Case study: a nanobody on the surface of an IS200-like transposase domain

The surface covered here belongs to a bacterial Transposase IS200-like domain-containing protein, whose family is known for moving DNA as single strands. It joins two kinds of ground: exposed greasy side chains, mostly on strands and neighboring loops, and helices that present several basic residues. A binder therefore has to offer nonpolar side chains in some places and acidic or hydrogen-bonding groups in others. The partner studied is a nanobody, a single antibody domain that makes contact through three loops (CDR1, CDR2 and CDR3) and part of its framework. Every structure and every binding effect described below was calculated by computer; none was measured at the bench.

Target sequence: MPYISIWIHLIWTTKNRQPYLQKNIRSKVFHHIRGNALAKGINLIFINGVENHAHSLILLKVNQNIADVAKLLKGESSHWINKHKLIKYNFDWQDDYIAISINKAQVKRVIEYIKHQEIHHQKESLSEECQKFSDKN
Starting nanobody sequence: QVQLVESGGGLVQAGGTLKLSCAASGSISDALILAWYRQAPGKQRELVASIILDLYIDYADSVKGRFTISKDNAENTLYLRMNSLKPEDTAVYYCKALIESRGRANNYWGQGTQVTVSS

Predicted starting complex, target first:
């Protein structure tokens, strides 16, 4: 039997980094993404974010790949946001994403980082945050 | 295998209170996620509340301030206290646990308990 523990920190942005995810809808969008993850058999452990991007923590299953997970979560949520007109304009996510493997010992620390995203973005830009992940790999 | 059994459902008047219990046949102290879901007839199952890594609690917007999720590790039991119940809360309520054992994370579901809120 394989012993599998594959934890992915998955980050994605709104199209052109537009600040579409305002506070009044943000929790509703993230709650919906959690429900969709259940429906698609995706272990979404935690998700949070700010007005222009989301951070999620994924526990990958055997025979899942992160590209399919990202496509399923982003595609359905974009459709749902537009169907329910949560935003006055057509909503879309940016096509790209960042996926970084973490070890299990770091999980609680990564969740704290994800939980406090507004504080982090008061001190650094999205570009600076993305560079940090690229430099550490 | 972990088995989950919900109890505490029933018929209650609007404005009333219920406390749901989910008894586990094994330890829940190391669960990654403990959650309550609900499903109304003809609707998709939706997340109501969750405890994540025993650190973080999430609630659906529709239940914030009215429902409280909690657990008792010694009794291996997850709870949902529901105050100020509304007819819209009528559903089958399901307990869920995501538990890691021997390098595997498995999802376990209860069979559900009916909650009916009359106006």

Residues are numbered sequentially along each chain. In the starting model, the nanobody's CDR1 placed L32 on target W7 and I33 on target I45. In CDR2, I52 and Y56 covered target F46, Y56 also lay on target K115, and D58 formed a salt bridge with target R34. In CDR3, L98 rested on target N43, while E100 paired with target K104. This nanobody was the first reference, and each candidate was compared with the best design up to that point.

1. The first candidate carried two edits, L32M in CDR1 and L98N in CDR3. Together they were predicted to be strongly deleterious, and the reference was kept. Before the edits, L32 packed against target W7 and L98 against target N43. Afterward the model settled on no reliable placement, so the new contacts cannot be read. Methionine is still nonpolar whereas asparagine is polar, which may make L98N the likelier source of trouble, but the pair does not separate the two.

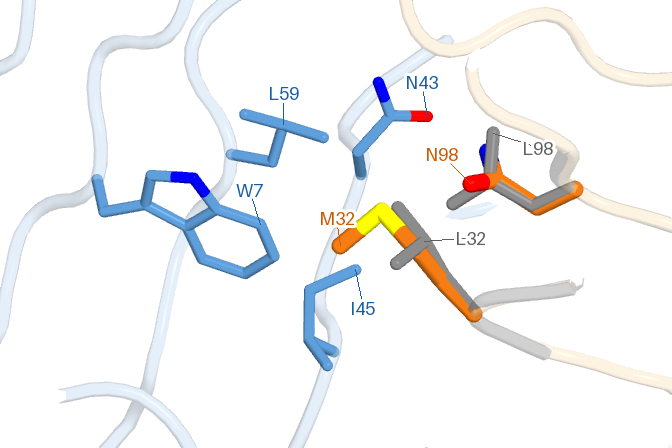
L32M and L98N laid onto the earlier design's pose, with the old side chains in gray, the new ones in orange and target residues W7, N43, I45 and L59 in blue. These views use one predicted model apiece and draw its polar contacts as dashes; the description keeps to bonds found in a majority of the models.

2. The next candidate combined L32W in CDR1 with D58M in CDR2. The combination was computed to be strongly unfavorable, leaving the reference unchanged. L32 had covered target W7, and D58 had held its salt bridge with target R34. No dependable arrangement of the altered nanobody emerged. Methionine has no charge with which to answer an arginine, a plausible part of the loss, though the larger ring at position 32 could also have contributed.

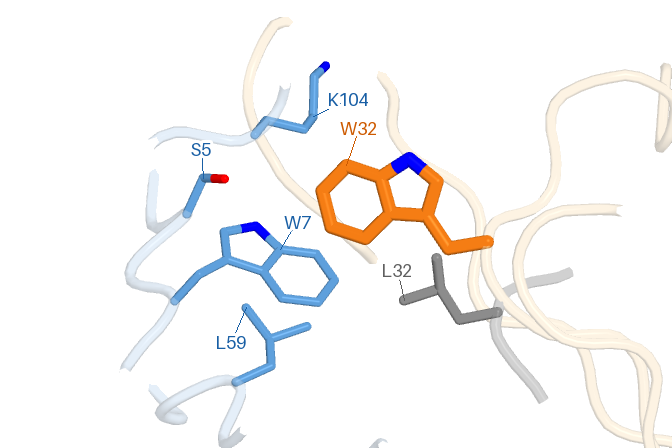
The L32W edit, shown with target residues S5, W7, L59 and K104.

3. E100L replaced an acidic CDR3 residue with a nonpolar one. This edit was predicted to be deleterious, and it was not carried forward. In the reference, E100 made a salt bridge with target K104; L100 only grazed that lysine. The nanobody's Y56 also lost its packing on target F46. The missing negative charge opposite a lysine is the simplest explanation.

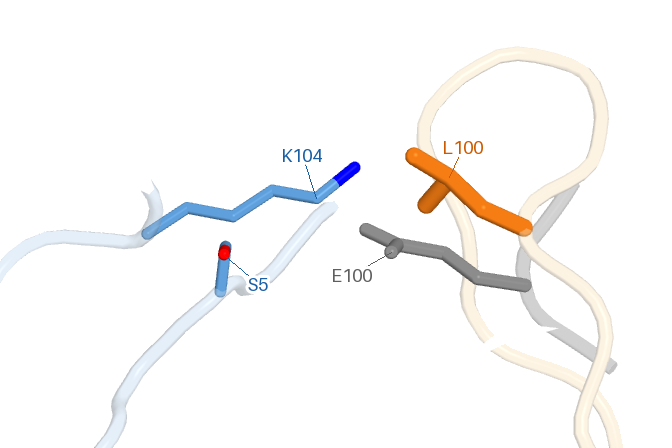
The E100L edit, shown with target residues S5 and K104.

4. Y56V exchanged a large aromatic side chain in CDR2 for a small nonpolar one. The edit was computed to be strongly favorable, and the nanobody with V56 became the reference. Valine kept the packing on target F46 and K115 that tyrosine had made. Around it, S50 gained a hydrogen bond to target R34, and L55 gained both packing on target I111 and a hydrogen bond from its backbone to target K115. The hydrogen bond between N107 and target N43 was lost. The smaller side chain may have let its neighbors settle better.

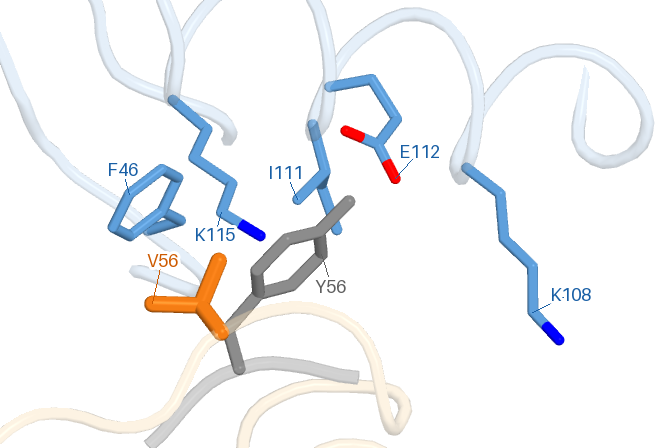
The Y56V edit, shown with target residues F46, K108, I111, E112 and K115.

5. Two edits came together next, S50G in CDR2 and N107S in CDR3. As a pair they were predicted to be deleterious, so V56 remained the only change in the reference. S50 had hydrogen-bonded to target R34, and N107 had lightly touched target L38 and N43; neither replacement kept a stable contact. D58 also lost a hydrogen bond to target H31, although G103 gained a backbone-to-backbone one with target I4. Glycine has no side chain to offer R34, but the shares of the two edits remain unknown.

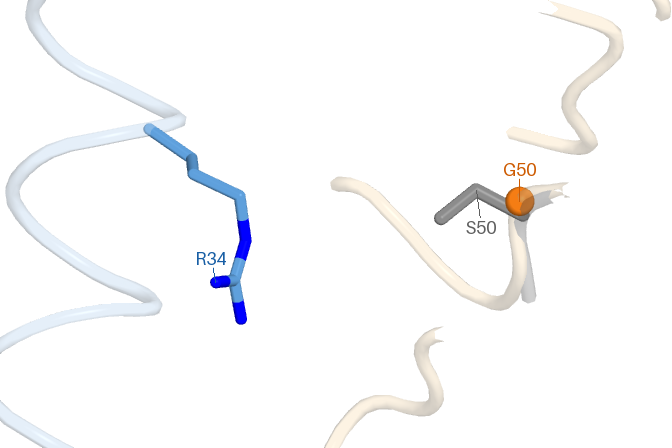
The S50G edit, shown with target residue R34.

6. I33W enlarged a nonpolar CDR1 residue. It was computed to be strongly unfavorable, and I33 stayed. Both side chains packed on target I45, so the direct contact does not account for the result. Elsewhere, S50 lost its hydrogen bond to target R34 and D58 lost its own to target H31, while N107 regained one to target N43. The bulk of the indole may have disturbed the surrounding fit.

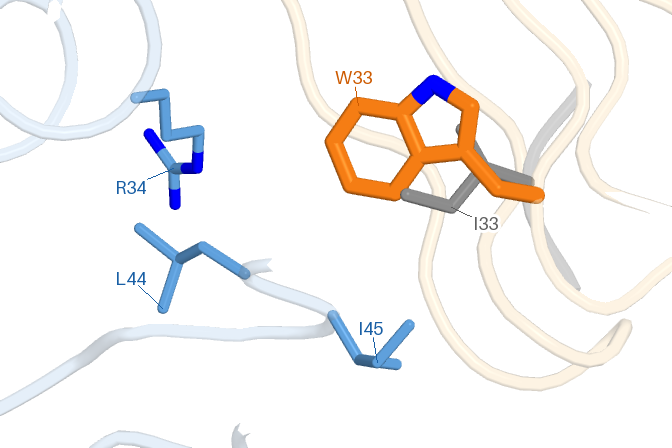
The I33W edit, shown with target residues R34, L44 and I45.

7. N107H changed one polar CDR3 residue into another, larger one. The edit was predicted to be beneficial, and H107 joined V56 in the reference. N107 had made only glancing contact with target L38 and N43, whereas H107 formed a hydrogen bond to N43. A backbone-to-backbone hydrogen bond also appeared between G103 and target I4. Histidine's larger polar ring may simply have been better able to engage this loop.

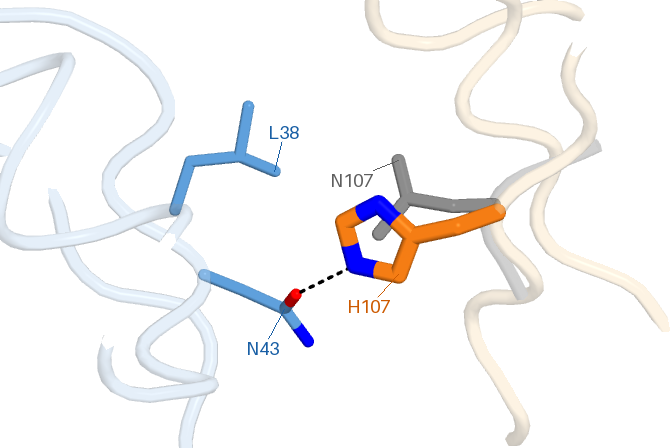
The N107H edit, shown with target residues L38 and N43.

8. V56Y restored the original CDR2 tyrosine, now alongside H107. It was computed to be unfavorable, and V56 was retained. Tyrosine again packed on target F46 and K115, just as valine had, but L55 lost its contact with target E112. With the direct contacts unchanged, the difference probably lies in how a bulkier side chain affects its surroundings.

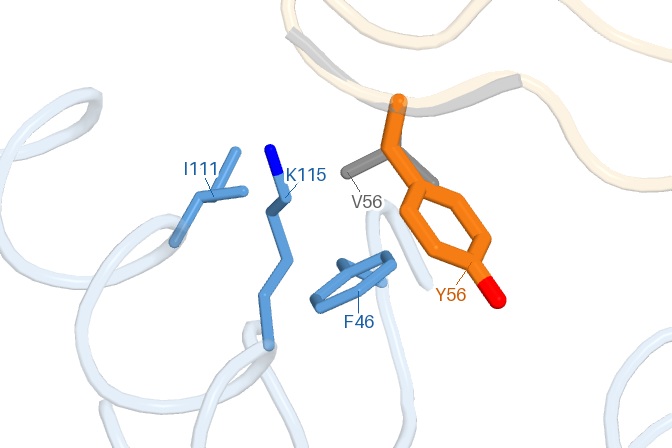
The V56Y edit, shown with target residues F46, I111 and K115.

9. This candidate joined V56D in CDR2 to R102G in CDR3. The two edits together were predicted to be neutral, and neither was adopted. D56 still packed on target F46 but no longer on target K115, and residue 102 brushed target Y3 before and after. I52 also gave up its contact with target I45. Aspartate is small, like valine, which may be why the site accommodated it, but the pair leaves open whether one edit offset the other.

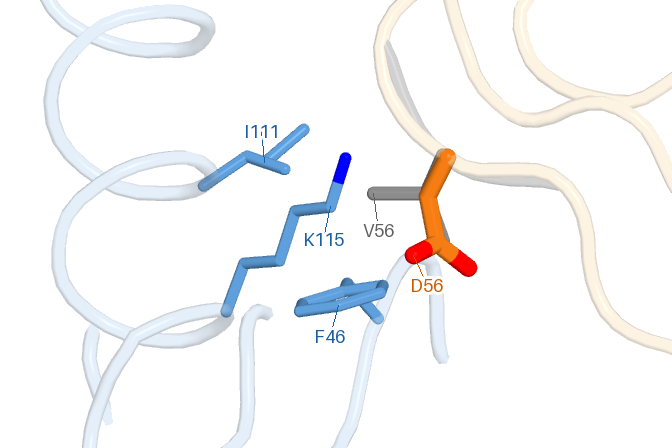
The V56D edit, shown with target residues F46, I111 and K115.

10. I52W in CDR2 and R102W in CDR3 introduced two tryptophans at once. That combination was computed to be strongly unfavorable, and the reference stood. I52 had packed on target I45 and F46, while R102 had only skimmed target Y3. The model gave no trustworthy placement for the changed nanobody. Two such large side chains may have been difficult to accommodate, but the responsible one cannot be identified.

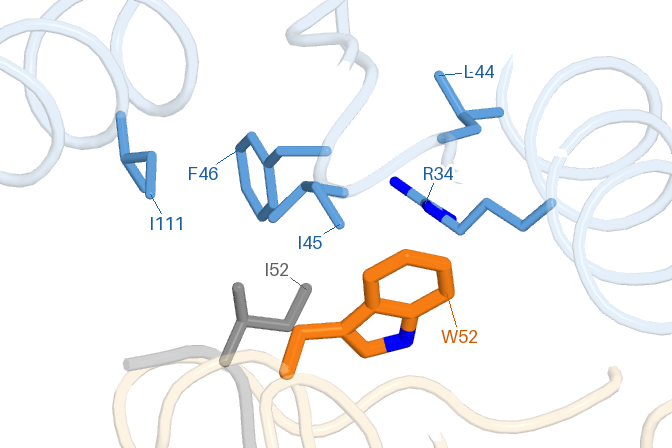
The I52W edit, shown with target residues R34, L44, I45, F46 and I111.

11. L53Q and D58Y both altered CDR2. They were predicted to be deleterious as a pair, and neither was kept. Q53 held the contact with target I111 and added one with K108. Y58 retained a hydrogen bond to target H31 and packed on target R34, but the salt bridge with that arginine was gone. S50 also lost its hydrogen bond to R34, and I52 its packing on target I45. Tyrosine's lack of a negative charge is a reasonable suspect, with L53Q not excluded.

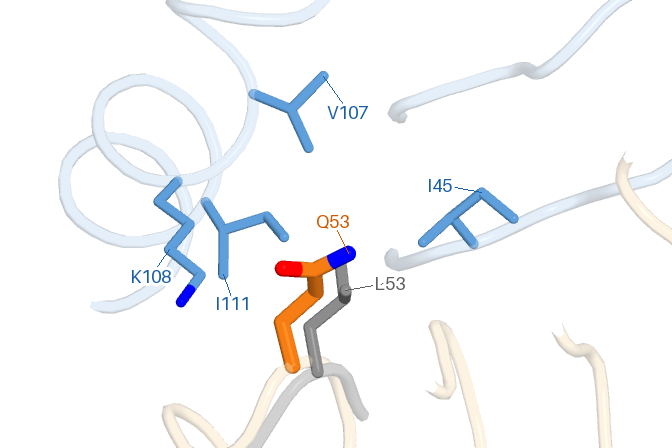
The L53Q edit, shown with target residues I45, V107, K108 and I111.

12. I33Y in CDR1 was paired with K96V in CDR3. Their joint effect was computed to be neutral, so the reference did not change. Y33 made only light contact with target R34, L44 and I45, in place of the firmer packing of I33 on I45. V96 packed on target L38, which K96 had merely brushed. L47, L98 and H107 gained contacts with target H31, N43 and L38 respectively, but G103 lost its backbone hydrogen bond with target I4. Valine's nonpolar match to L38 may have balanced the weaker contact at position 33.

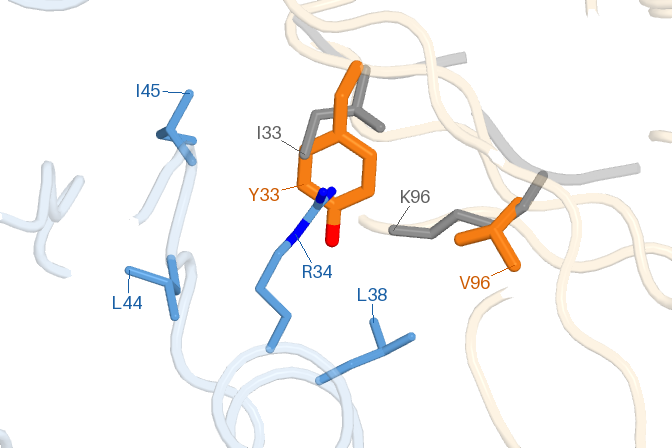
The I33Y and K96V edits, shown with target residues R34, L38, L44 and I45.

13. D58Q was tested alone in CDR2, swapping an acid for a neutral polar side chain. It was predicted to be deleterious, and D58 stayed. The aspartate had made a salt bridge with target R34 and both packed on and hydrogen-bonded to target H31. Q58 packed on target F46 instead, and the hydrogen bond from S50 to R34 disappeared too. Glutamine is polar but uncharged, which suggests that the negative charge matters here.

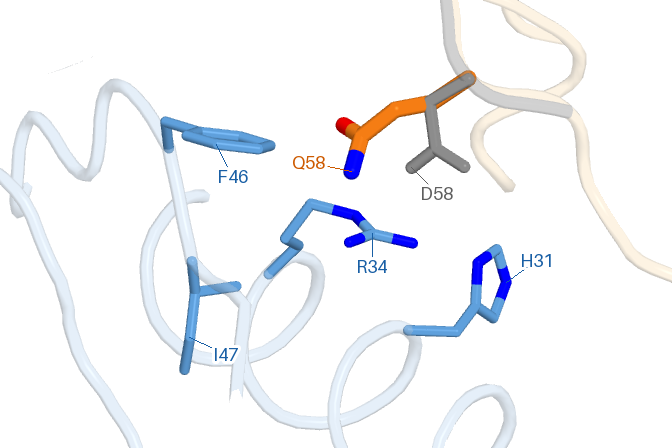
The D58Q edit, shown with target residues H31, R34, F46 and I47.

14. L55Y put an aromatic ring into CDR2. This edit was computed to be unfavorable, and L55 was retained. The leucine had packed on target K108, I111 and E112, and its backbone had hydrogen-bonded to target K115. Y55 kept only the contact with E112. New packing by L53 on target V107 and by V56 on I111 did not make up the difference. A larger, partly polar side chain may fit this mixed patch less well than leucine.

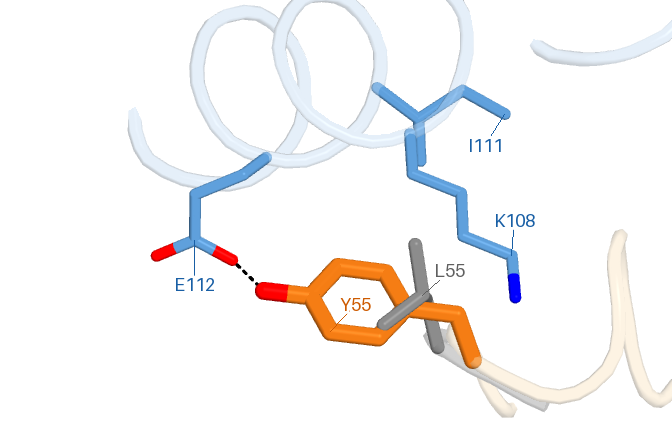
The L55Y edit, shown with target residues K108, I111 and E112.

15. L53F enlarged a neighboring nonpolar residue in CDR2. It was predicted to be neutral, and L53 remained in the reference. L53 had packed on target I111 alone; F53 reached that residue along with target W7, I45, V107 and K108. The contacts do not explain why this broader coverage brought no expected gain.

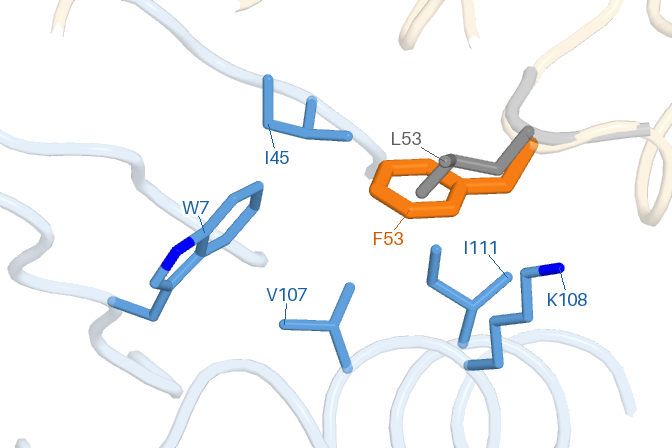
The L53F edit, shown with target residues W7, I45, V107, K108 and I111.

16. I52Y and L53M changed adjacent CDR2 positions. Together they were computed to be favorable, and both entered the reference beside V56 and H107. Y52 kept the packing on target F46, gave up I45 and added R34. M53 kept target I111 and added V107 and K108. I33 gained packing on target L38, and the side chain of Y37 gained a hydrogen bond to the backbone of target G35. Against this, S50 lost its hydrogen bond to R34, and D61 its own to target S27. Methionine's flexible nonpolar chain may suit the helix, but the gain belongs to the pair.

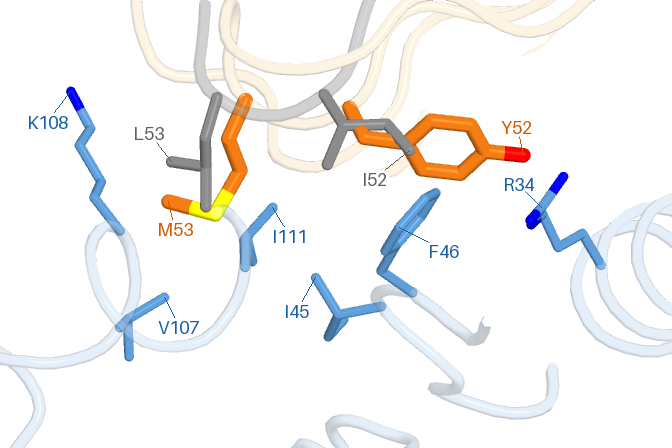
The I52Y and L53M edits, shown with target residues R34, I45, F46, V107, K108 and I111.

17. L98T placed a smaller, more polar residue in CDR3. The edit was predicted to be strongly deleterious, and L98 was kept. In the reference, L98 packed on target L38. With T98 the model found no convincing arrangement. Threonine offers less nonpolar surface to a leucine, a likely reason for the loss.

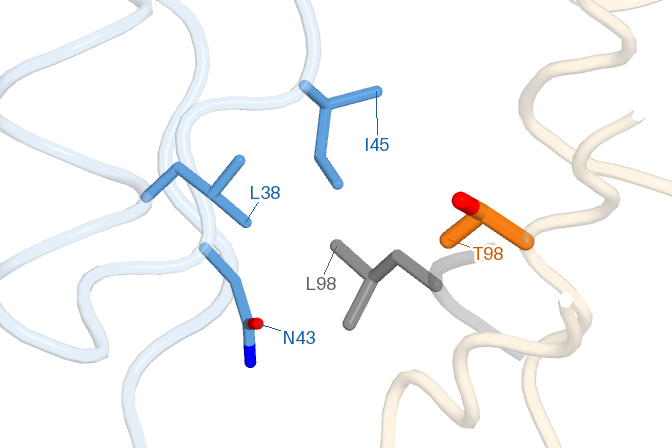
The L98T edit, shown with target residues L38, N43 and I45.

18. R104K exchanged one long, positively charged CDR3 residue for another. It was computed to be neutral, and R104 stayed. The arginine had packed on target M1, while K104 of the nanobody scarcely met it. Similar length and equal charge may explain why so little changed.

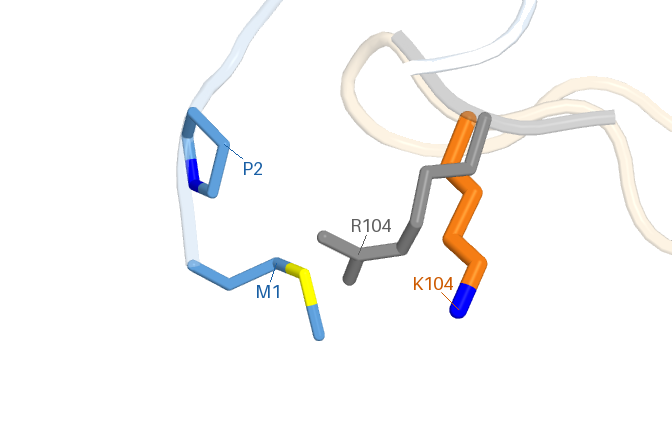
The R104K edit, shown with target residues M1 and P2.

The best design overall was therefore the reference carrying I52Y, L53M, Y56V and N107H, with predicted binding far better than that of the starting nanobody.

Final nanobody sequence: QVQLVESGGGLVQAGGTLKLSCAASGSISDALILAWYRQAPGKQRELVASIYMDLVIDYADSVKGRFTISKDNAENTLYLRMNSLKPEDTAVYYCKALIESRGRANHYWGQGTQVTVSS

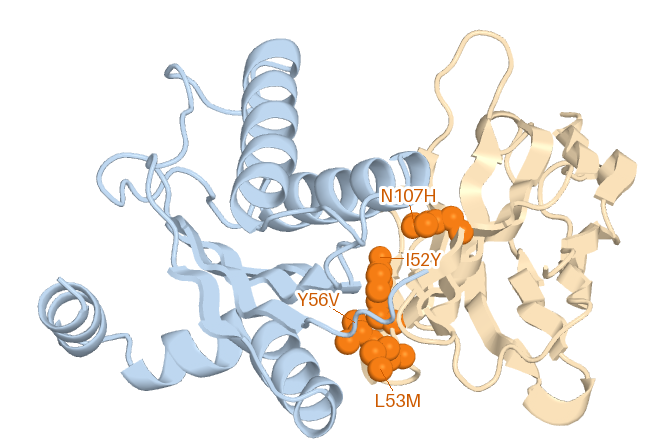
The whole final complex, with the target in pale blue, the nanobody in pale orange and the side chains that differ from the start as orange spheres.

What this target wants from a binder

The predictions favor matching each part of the surface with its own chemistry. Opposite the basic residues, the nanobody needs acids: D58 facing target R34 and H31, and E100 facing target K104. Replacing either acid alone with an uncharged residue was unfavorable in the calculations.

The nonpolar anchors call for restraint in size and polarity. L98 should stay greasy against target L38, since threonine alone was strongly unfavorable. L55 suits target K108 and I111 better than tyrosine does. I33 is preferred to tryptophan, although tyrosine was tolerated when paired with K96V. L32 covers target W7 and is best left in place, but its replacements were tried only in pairs, so its own weight is uncertain.

Position 56 favors valine over tyrosine beside target F46 and K115, a preference seen in both directions. At position 107, histidine is favored for its reach to target N43. Y52 and M53 are favored together, and their separate shares are unknown. Position 104 accepts either arginine or lysine.

What to avoid, on these predictions, is removing an acid that faces a basic residue, putting polar groups in place of L98, or adding bulk merely to collect contacts. F53 touched more of the target without any predicted benefit, and V56 did better than a larger ring touching the same residues.